User: I want to understand what makes a minibinder better against TsaE, the bacterial tRNA threonylcarbamoyladenosine biosynthesis protein. These are the sequences to begin from.
Target, TsaE: MRMELHVKMHSYSAEETFEAGRVVAKGLFPGSVVAFRGDLGAGKTCCAQGIAVGLGVKERSQITSPTFTLIQEYQGRLPIYHFDVYRLTCEEEIYDLGYEEYFYGKGVTLVEWAERIEAILPRDCLEITLQIEKDQSRTLRFYSCNEQYRRVLTFMNAEHV
Starting binder: MTEEEREKFLKKIDEIIEKVEKIEEEDIEEFYKDLKEVIEEVKAKNEKAKEVMEDLFEYIEDIPGNLRFVIRLMADVLKKVLKQ

Predicted starting complex, target first:
Amino acid sequence: MRMELHVKMHSYSAEETFEAGRVVAKGLFPGSVVAFRGDLGAGKTCCAQGIAVGLGVKERSQITSPTFTLIQEYQGRLPIYHFDVYRLTCEEEIYDLGYEEYFYGKGVTLVEWAERIEAILPRDCLEITLQIEKDQSRTLRFYSCNEQYRRVLTFMNAEHV
Amino acid sequence: MTEEEREKFLKKIDEIIEKVEKIEEEDIEEFYKDLKEVIEEVKAKNEKAKEVMEDLFEYIEDIPGNLRFVIRLMADVLKKVLKQ
Repeated sequence: MRMELHVKMHSYSAEETFEAGRVVAKGLFPGSVVAFRGDLGAGKTCCAQGIAVGLGVKERSQITSPTFTLIQEYQGRLPIYHFDVYRLTCEEEIYDLGYEEYFYGKGVTLVEWAERIEAILPRDCLEITLQIEKDQSRTLRFYSCNEQYRRVLTFMNAEHV
Repeated sequence: MTEEEREKFLKKIDEIIEKVEKIEEEDIEEFYKDLKEVIEEVKAKNEKAKEVMEDLFEYIEDIPGNLRFVIRLMADVLKKVLKQ
């Protein structure tokens, strides 16, 4: 049983949110699913870009949210499957893509707007919630029940005692 | 480590966190060197800090990119460890 703590980090800029993603990437492994939650403009895509670059994608500009295509794929040291489910109108769309091959495969899956598919997400995914603060900074909260993310949870908990 | 030493180190770390966003790019590597010296002093006097910081260093050692972010991350982790 693991301790139920929300691990949090404060980000003062898009650059810091991007760099947080690069650090997270060091702790990802084949079959990782990273579920992003947060309002529009909170930095989900920025953090996803950081993860992709941290996994070896050469150009940050290649990483754009696939809002209309549902999924986009990149290649780093592992295959990267980038989902944006904001526009998902029915489960058939994601089923037709064969989401199980991605979520339970050997690459890294990044899911923006993950709260829209809670029932389908692996229970042991790494959850990243981005919250916009009053001063326009961000709080990034990290959670997982999967022990393999322990180092991510430990190091991203800079403000928690 | 004594409580006075702990407070002295925490003060130094707070100064680093405060300055890291303001330091010029051409000075950032020397600033990082200063942080690493503080880290080594703390590791010599605190076994838990030694374990945590060595694990962190291994985890992030070959991350290319923003040294400013790395400095802040390392300082934040060291501060947390010293606060127990």
How does the starting design sit?

Expert: It lays helices 3 and 4, and the loop between them, over a target surface built from helical stretches, a strand and nearby loops. The binder's Tyr59 is the busiest residue: its side chain hydrogen-bonds to the backbone of the target's Val23 and Gly27 and packs against Val23, Lys26, Gly27, Arg151 and Phe155. Beside it, binder Asp55 forms a salt bridge with target Arg151, and Asp62 forms one with Lys26. On helix 4, binder Phe69 rests among Met9, Glu16, Glu19, Ala20 and Val23, while Arg72 pairs with Glu16. One awkward spot is binder Glu21, which lies near target Glu16, a like charge. The structures and the outcomes alike are computed, not measured: the binding effects discussed here are plausible, but they remain predictions only.

User: Start with Phe69 on helix 4. What does F69T do?

Expert: This candidate ranks lower than the starting design, which stays the current lead. Phe69 fills a patch formed by target Met9, Glu16, Glu19, Ala20 and Val23. The model gives no trustworthy placement for the Thr version, so its new contacts are unknown. A likely reason is size: Thr is much smaller and lacks the aromatic ring.

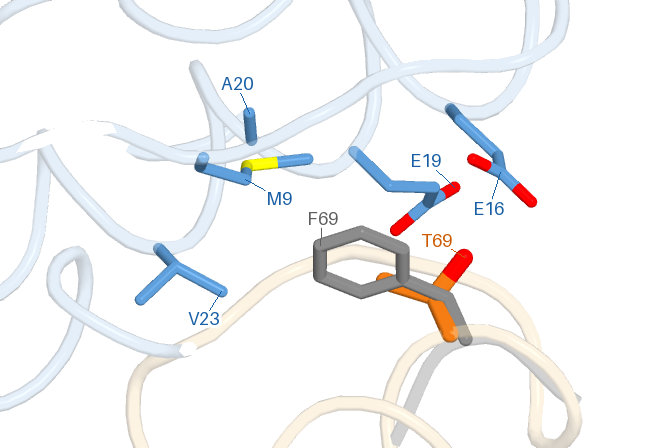
F69T laid onto the earlier design's pose, with the old side chain gray, the new one orange and target residues Met9, Glu16, Glu19, Ala20 and Val23 blue. Here and below, any dashes link polar atoms that lie close in one sampled model; the discussion ignores those that don't recur across predictions.

User: Further along helix 4, take D76H/K80N together.

Expert: The pair ranks far higher and becomes the current lead, so both substitutions carry forward. Asp76 packs against target Ala158, and His76 still does. Lys80 hydrogen-bonds to the backbone of Thr154 and packs on Asn157; Asn80 instead hydrogen-bonds to the backbone of Asn157. Perhaps His suits small, nonpolar Ala158 better than a charged Asp does, but the two changes arrive together and neither can claim the gain.

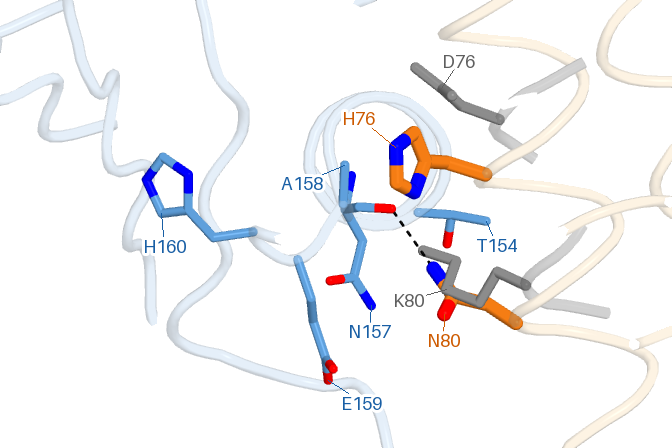
D76H/K80N beside target residues Thr154, Asn157, Ala158, Glu159 and His160.

User: Now the loop between helices 3 and 4: I63V?

Expert: It ranks about level with the current lead, which is kept unchanged. Ile63 packs against target Val23, whereas the shorter Val63 makes no steady contact with the target. The lost contact apparently costs little here, and the model doesn't show what makes up for it.

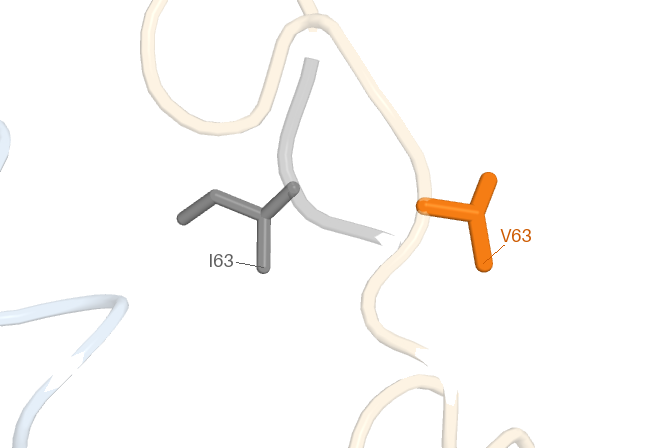
I63V, with the earlier binder laid onto the new pose; no target residue is close enough to be drawn.

User: What about V52T, on helix 3?

Expert: That candidate is predicted to bind far worse, so Val52 stays. In the lead, Val52 only grazes target Phe155, and the Thr version has no reliable pose to compare. Thr is close to Val in size but more polar, which may hurt in a greasy setting. Still, so slight a contact doesn't account for so large a drop.

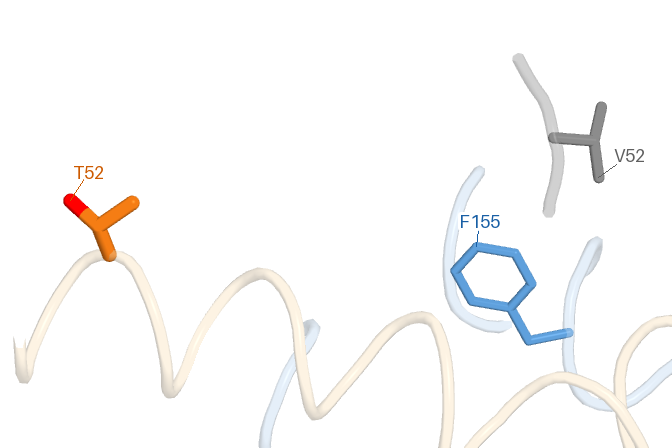
V52T laid onto the earlier design's pose, near target Phe155.

User: Next, L56F/N80D, one substitution on helix 3 and one on helix 4.

Expert: There is no real change in rank, and the lead keeps Leu56 and Asn80. Both Leu56 and Phe56 pack against target Phe155, as one might expect of two large hydrophobic side chains. Asn80 hydrogen-bonds to the backbone of Asn157, while Asp80 hydrogen-bonds to that residue's side chain. Binder Leu73 also picks up packing on Met156. Since the substitutions are paired, a small gain from one could be hiding a small loss from the other.

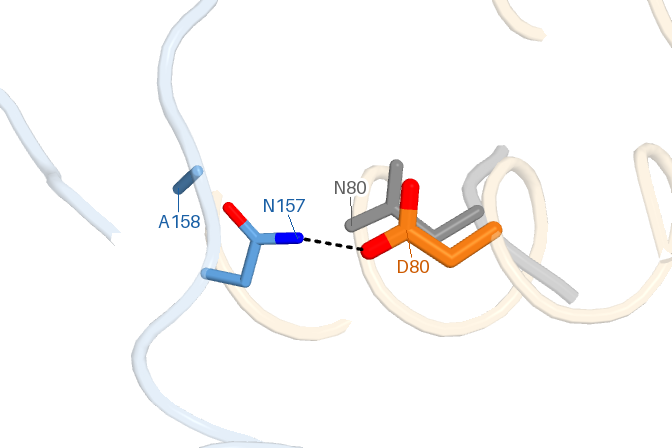
N80D beside target residues Asn157 and Ala158.

User: Val77 is on helix 4 too. How does V77E fare?

Expert: It ranks far lower, and the lead stands. Val77 packs against target Phe155; with Glu there, the model settles on no dependable arrangement. The probable problem is a charged side chain replacing a hydrophobic one beside an aromatic ring.

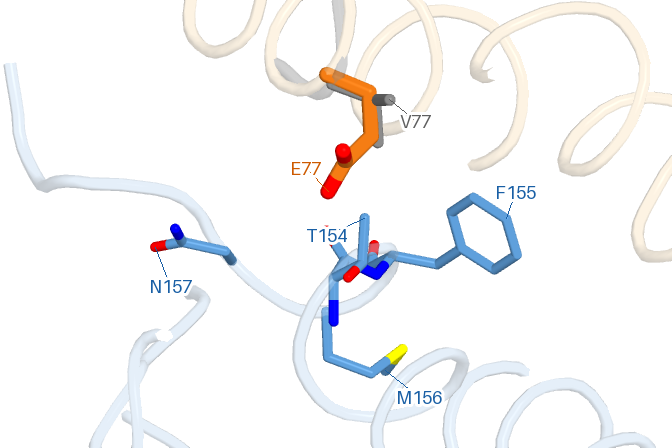
V77E laid onto the earlier design's pose, near target residues Thr154, Phe155, Met156 and Asn157.

User: Back in the loop, N66Q keeps the same amide group on a longer side chain. What follows?

Expert: It is predicted to bind far worse and is not adopted. Asn66 lightly touches target Glu15, Glu16 and Glu19, and Gln66 packs more firmly on Glu19. Elsewhere, though, binder Tyr59 loses its hydrogen bonds to the backbone of Val23 and Gly27, and Leu73 loses its packing on Val23. The extra length may be shifting the binder away from those contacts.

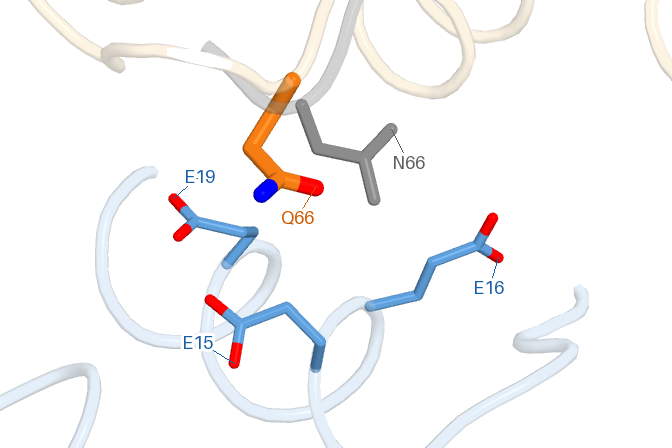
N66Q beside target residues Glu15, Glu16 and Glu19.

User: And V52Q, at the helix 3 position where Thr was tried?

Expert: This one ranks far lower as well, leaving Val52 in place. Val52's light touch on target Phe155 is again the only contact to go by, because the Gln version has no reliable pose. Gln is both polar and larger than Val, so either property could be at fault.

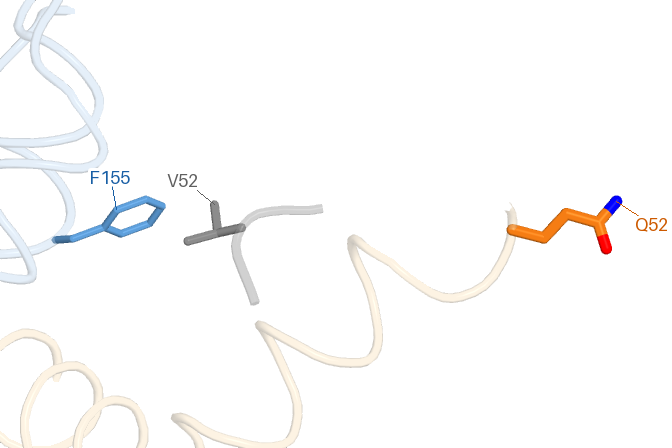
V52Q laid onto the earlier design's pose, near target Phe155.

User: Consider P64T in the loop.

Expert: The candidate is predicted to bind worse, and Pro64 remains. Pro64 packs against target Arg22, a contact that Thr64 doesn't steadily make. There are gains: Asp62 forms a salt bridge with Arg22, Ile63 packs on Glu19 and Tyr59 packs on Val152. Against them, Tyr59 gives up its packing on Val23 and its hydrogen bonds to the backbone of Val23 and Gly27. The losses at Tyr59 plausibly outweigh the new contacts.

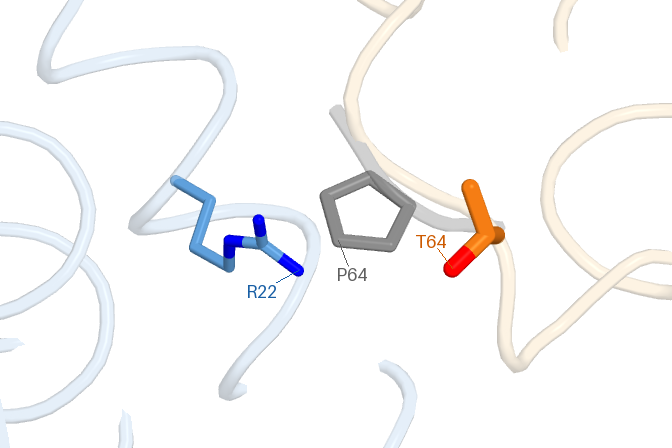
P64T beside target Arg22.

User: What if helix 3's acidic residue becomes aromatic, as in D55Y?

Expert: It ranks far lower, so the lead keeps Asp55. Asp55 forms a salt bridge with target Arg151 and packs on Phe155. Tyr55 still packs on Phe155, and both packs on and hydrogen-bonds to Arg151, but it has no negative charge to pair with that arginine. Meanwhile Tyr59 again loses its packing on Val23 and its hydrogen bonds to the backbone of Val23 and Gly27, while Ile63 gains packing on Glu19. The missing charge pair is a reasonable explanation.

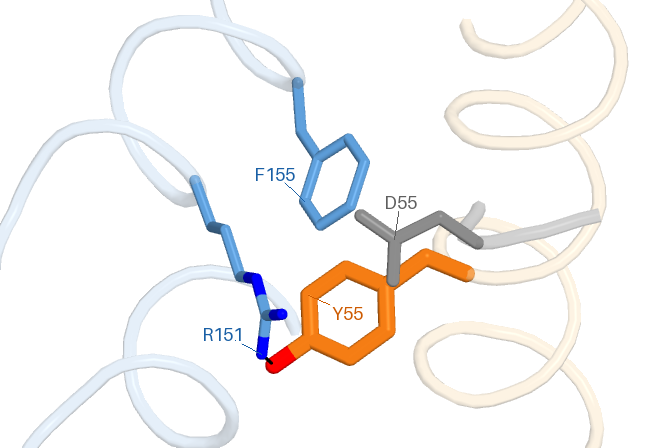
D55Y beside target residues Arg151 and Phe155.

User: On helix 4, L73M swaps one hydrophobic side chain for another. How does it rank?

Expert: That candidate ranks higher and becomes the current lead, now carrying D76H, K80N and L73M. Leu73 and Met73 both pack against target Val23, so the listed contacts don't explain the improvement. Met's more flexible side chain may fit the spot better, but that is only a guess.

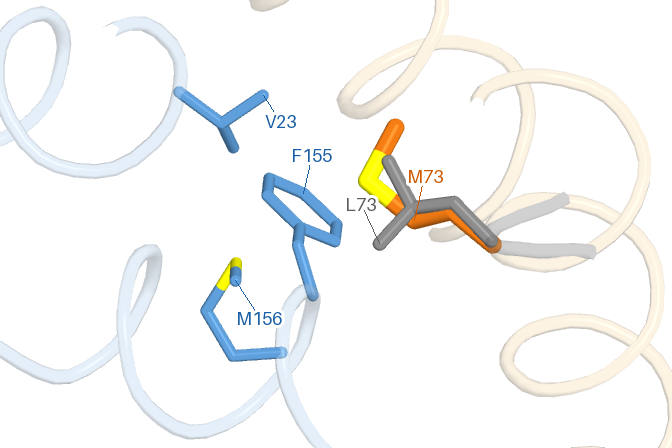
L73M beside target residues Val23, Phe155 and Met156.

User: With that lead, try I63L/F69M.

Expert: The pair is predicted to bind far worse, and neither substitution is kept. Ile63 packs on target Val23 and Lys26, but Leu63 reaches only Lys26. Phe69 packs on Met9, Glu16, Glu19 and Ala20, while Met69 holds only Glu19 and Ala20. Binder Arg72 also loses its packing on Tyr12. Losing the aromatic ring at 69 may matter, though the pairing prevents a firm assignment.

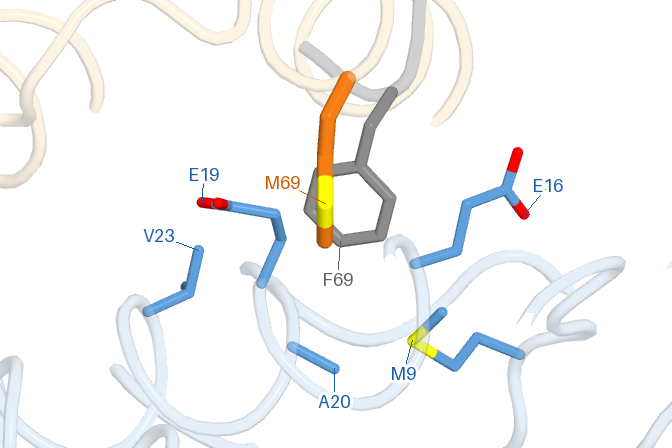
F69M beside target residues Met9, Glu16, Glu19, Ala20 and Val23.

User: How does V52T do on this newer lead?

Expert: It ranks far lower here too, and Val52 stays. This time the Thr version has a usable pose, in which Thr52 grazes target Phe155 just as Val52 does. The contact is essentially unchanged, so it cannot explain the drop. Greater polarity remains a possible cause, perhaps acting within the binder itself.

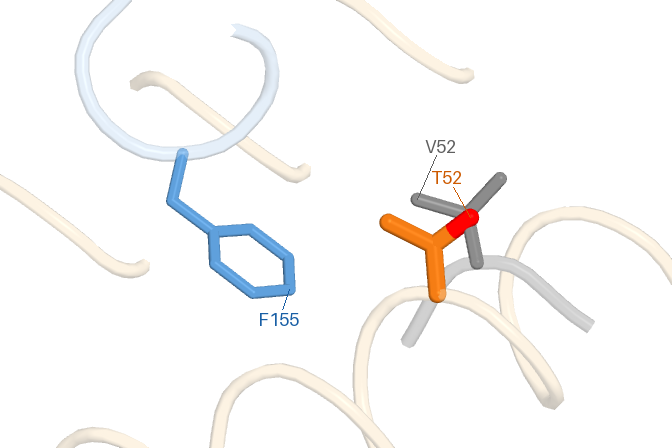
V52T on the newer lead, near target Phe155.

User: Now K48M/Y59L, both on helix 3.

Expert: This candidate ranks far lower, and both original residues remain. Lys48 merely brushes target Met1, and Met48 makes no steady contact. The change at 59 is much bigger: Leu59 keeps packing on Lys26 and Phe155, but loses Val23, Gly27 and Arg151 along with both hydrogen bonds to the target's backbone. Asn66 also stops packing on Glu19. Leu has no hydroxyl to hydrogen-bond, which probably contributes, although Y59L isn't tested alone.

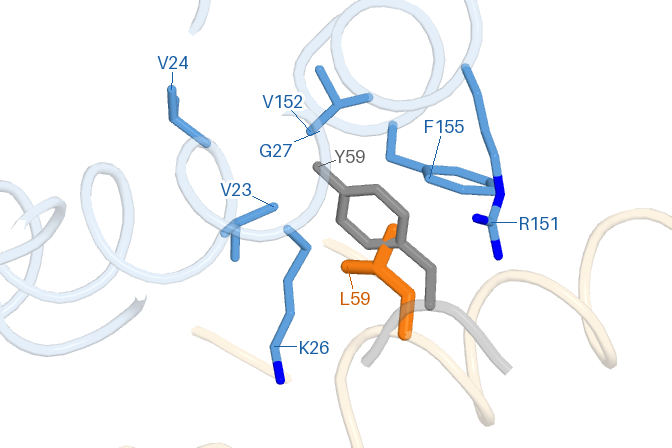
Y59L beside target residues Val23, Val24, Lys26, Gly27, Arg151, Val152 and Phe155.

User: And I63V on this lead?

Expert: The ranking is practically unchanged, and Ile63 is retained. Ile63 packs on target Val23 and Lys26, and Val63 again has no steady target contact. A slightly smaller side chain seems tolerable at this position, though the contacts don't show why.

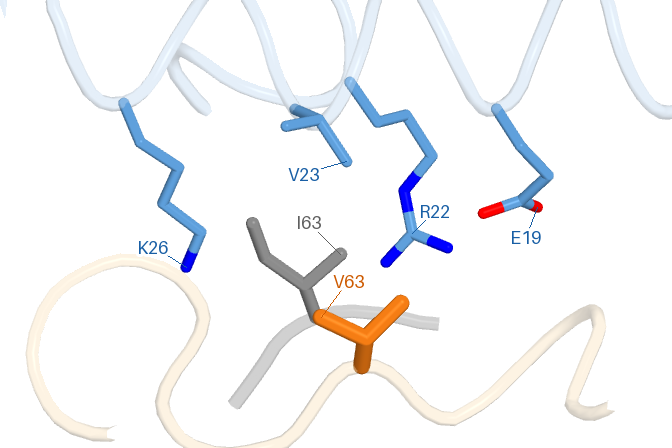
I63V on the newer lead, beside target residues Glu19, Arg22, Val23 and Lys26.

User: Two positions along the loop, what does G65M do?

Expert: It is predicted to bind better and becomes the current lead, adding G65M to D76H, K80N and L73M. Gly65 makes no steady contact with the target, whereas Met65 packs on Glu19 and Val23. Ile63 gains packing on Arg22, and Asn66 exchanges its packing on Glu19 for a hydrogen bond from its own backbone to that residue. The likely benefit is a hydrophobic side chain where there was none.

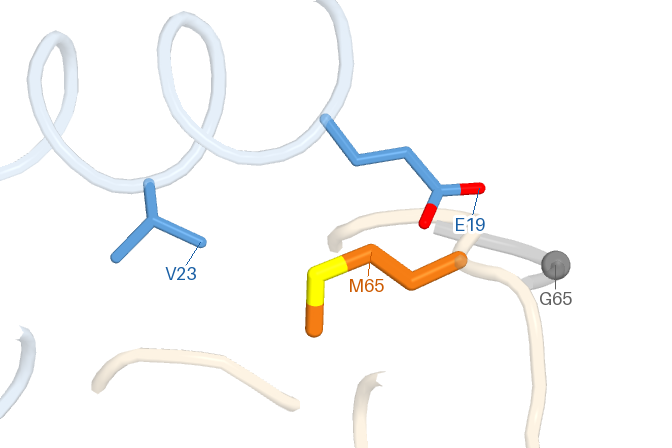
G65M beside target residues Glu19 and Val23.

User: Does D55Y behave differently on this lead?

Expert: No, it still ranks far lower, and Asp55 stays. The salt bridge with target Arg151 disappears; Tyr55 packs on Arg151 and Phe155 but this time forms no hydrogen bond to Arg151. Tyr59 gains a hydrogen bond from its backbone to Lys26 and loses its packing on Arg151. As before, the lost charge pairing is the simplest explanation.

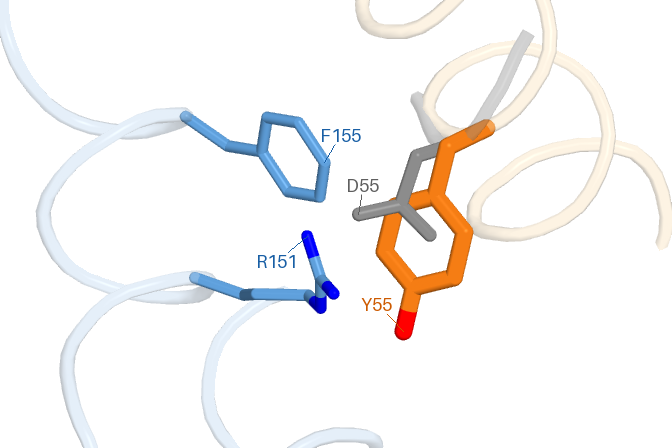
D55Y on the newer lead, beside target residues Arg151 and Phe155.

User: Then Y59D/F69I, touching helices 3 and 4 at once.

Expert: The double candidate is predicted to bind far worse, and the lead is unchanged. Tyr59 supplies two hydrogen bonds to the target's backbone and packing on five target residues, while Phe69 covers Met9, Glu16, Glu19 and Ala20. No trustworthy pose emerges for the pair, so the new contacts are unknown. Both substitutions remove an aromatic ring, a plausible cause, but their separate effects can't be told apart.

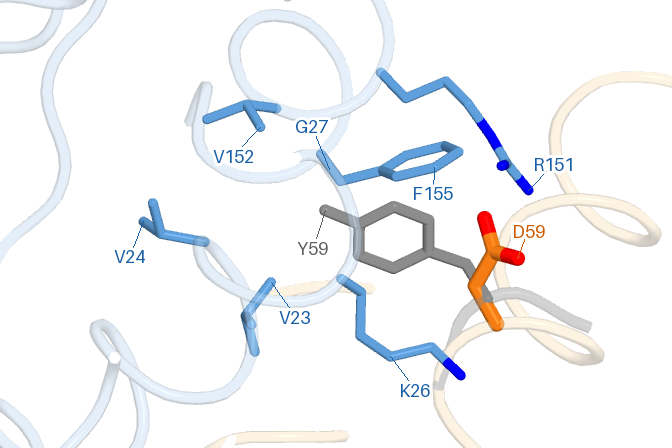
Y59D laid onto the earlier design's pose, near target residues Val23, Val24, Lys26, Gly27, Arg151, Val152 and Phe155.

User: Where does that leave the design overall?

Expert: The best design is the one carrying G65M, L73M, D76H and K80N, and it ranks far higher than the start.
Final binder: MTEEEREKFLKKIDEIIEKVEKIEEEDIEEFYKDLKEVIEEVKAKNEKAKEVMEDLFEYIEDIPMNLRFVIRMMAHVLKNVLKQ

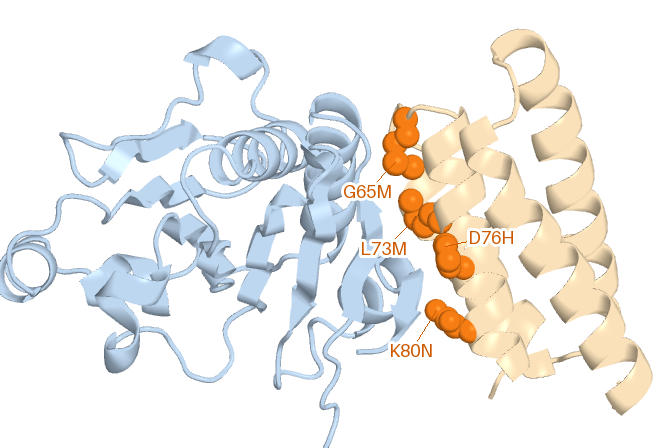
The whole final complex, with the target pale blue, the binder pale orange and the side chains that differ from the start shown as orange spheres.

User: So what does this target want from a binder?

Expert: The predictions favor a hydrophobic and aromatic core framed by well-placed charges. At 59, keep Tyr, which packs widely and hydrogen-bonds to the backbone of target Val23 and Gly27; Leu and Asp both appear in much weaker candidates, though each had a partner. At 69, keep Phe: Thr alone ranks lower, and Met and Ile fare badly in pairs. At 55, keep Asp facing target Arg151, since Tyr fails to replace it on two different leads.

Near target Phe155, the predictions favor Val at both 52 and 77, and disfavor Thr or Gln at 52 and Glu at 77. Position 56 appears to accept Leu or Phe, with the caveat that Phe was only tried alongside N80D. In the loop, Met65 adds useful packing, Pro64 is better than Thr, and Asn66 is better than the longer Gln. Position 63 tolerates Val, while Leu there is unresolved because it came with F69M.

On helix 4, Met is favored at 73, and His76 with Asn80 is favored as a pair, without showing which matters more. Asp62 facing Lys26 and Arg72 facing Glu16 look sensible as charge pairs, but no substitution tests them. Above all, the predictions favor leaving the two central aromatics, Tyr59 and Phe69, in place, and avoiding polar or charged side chains at 52 and 77.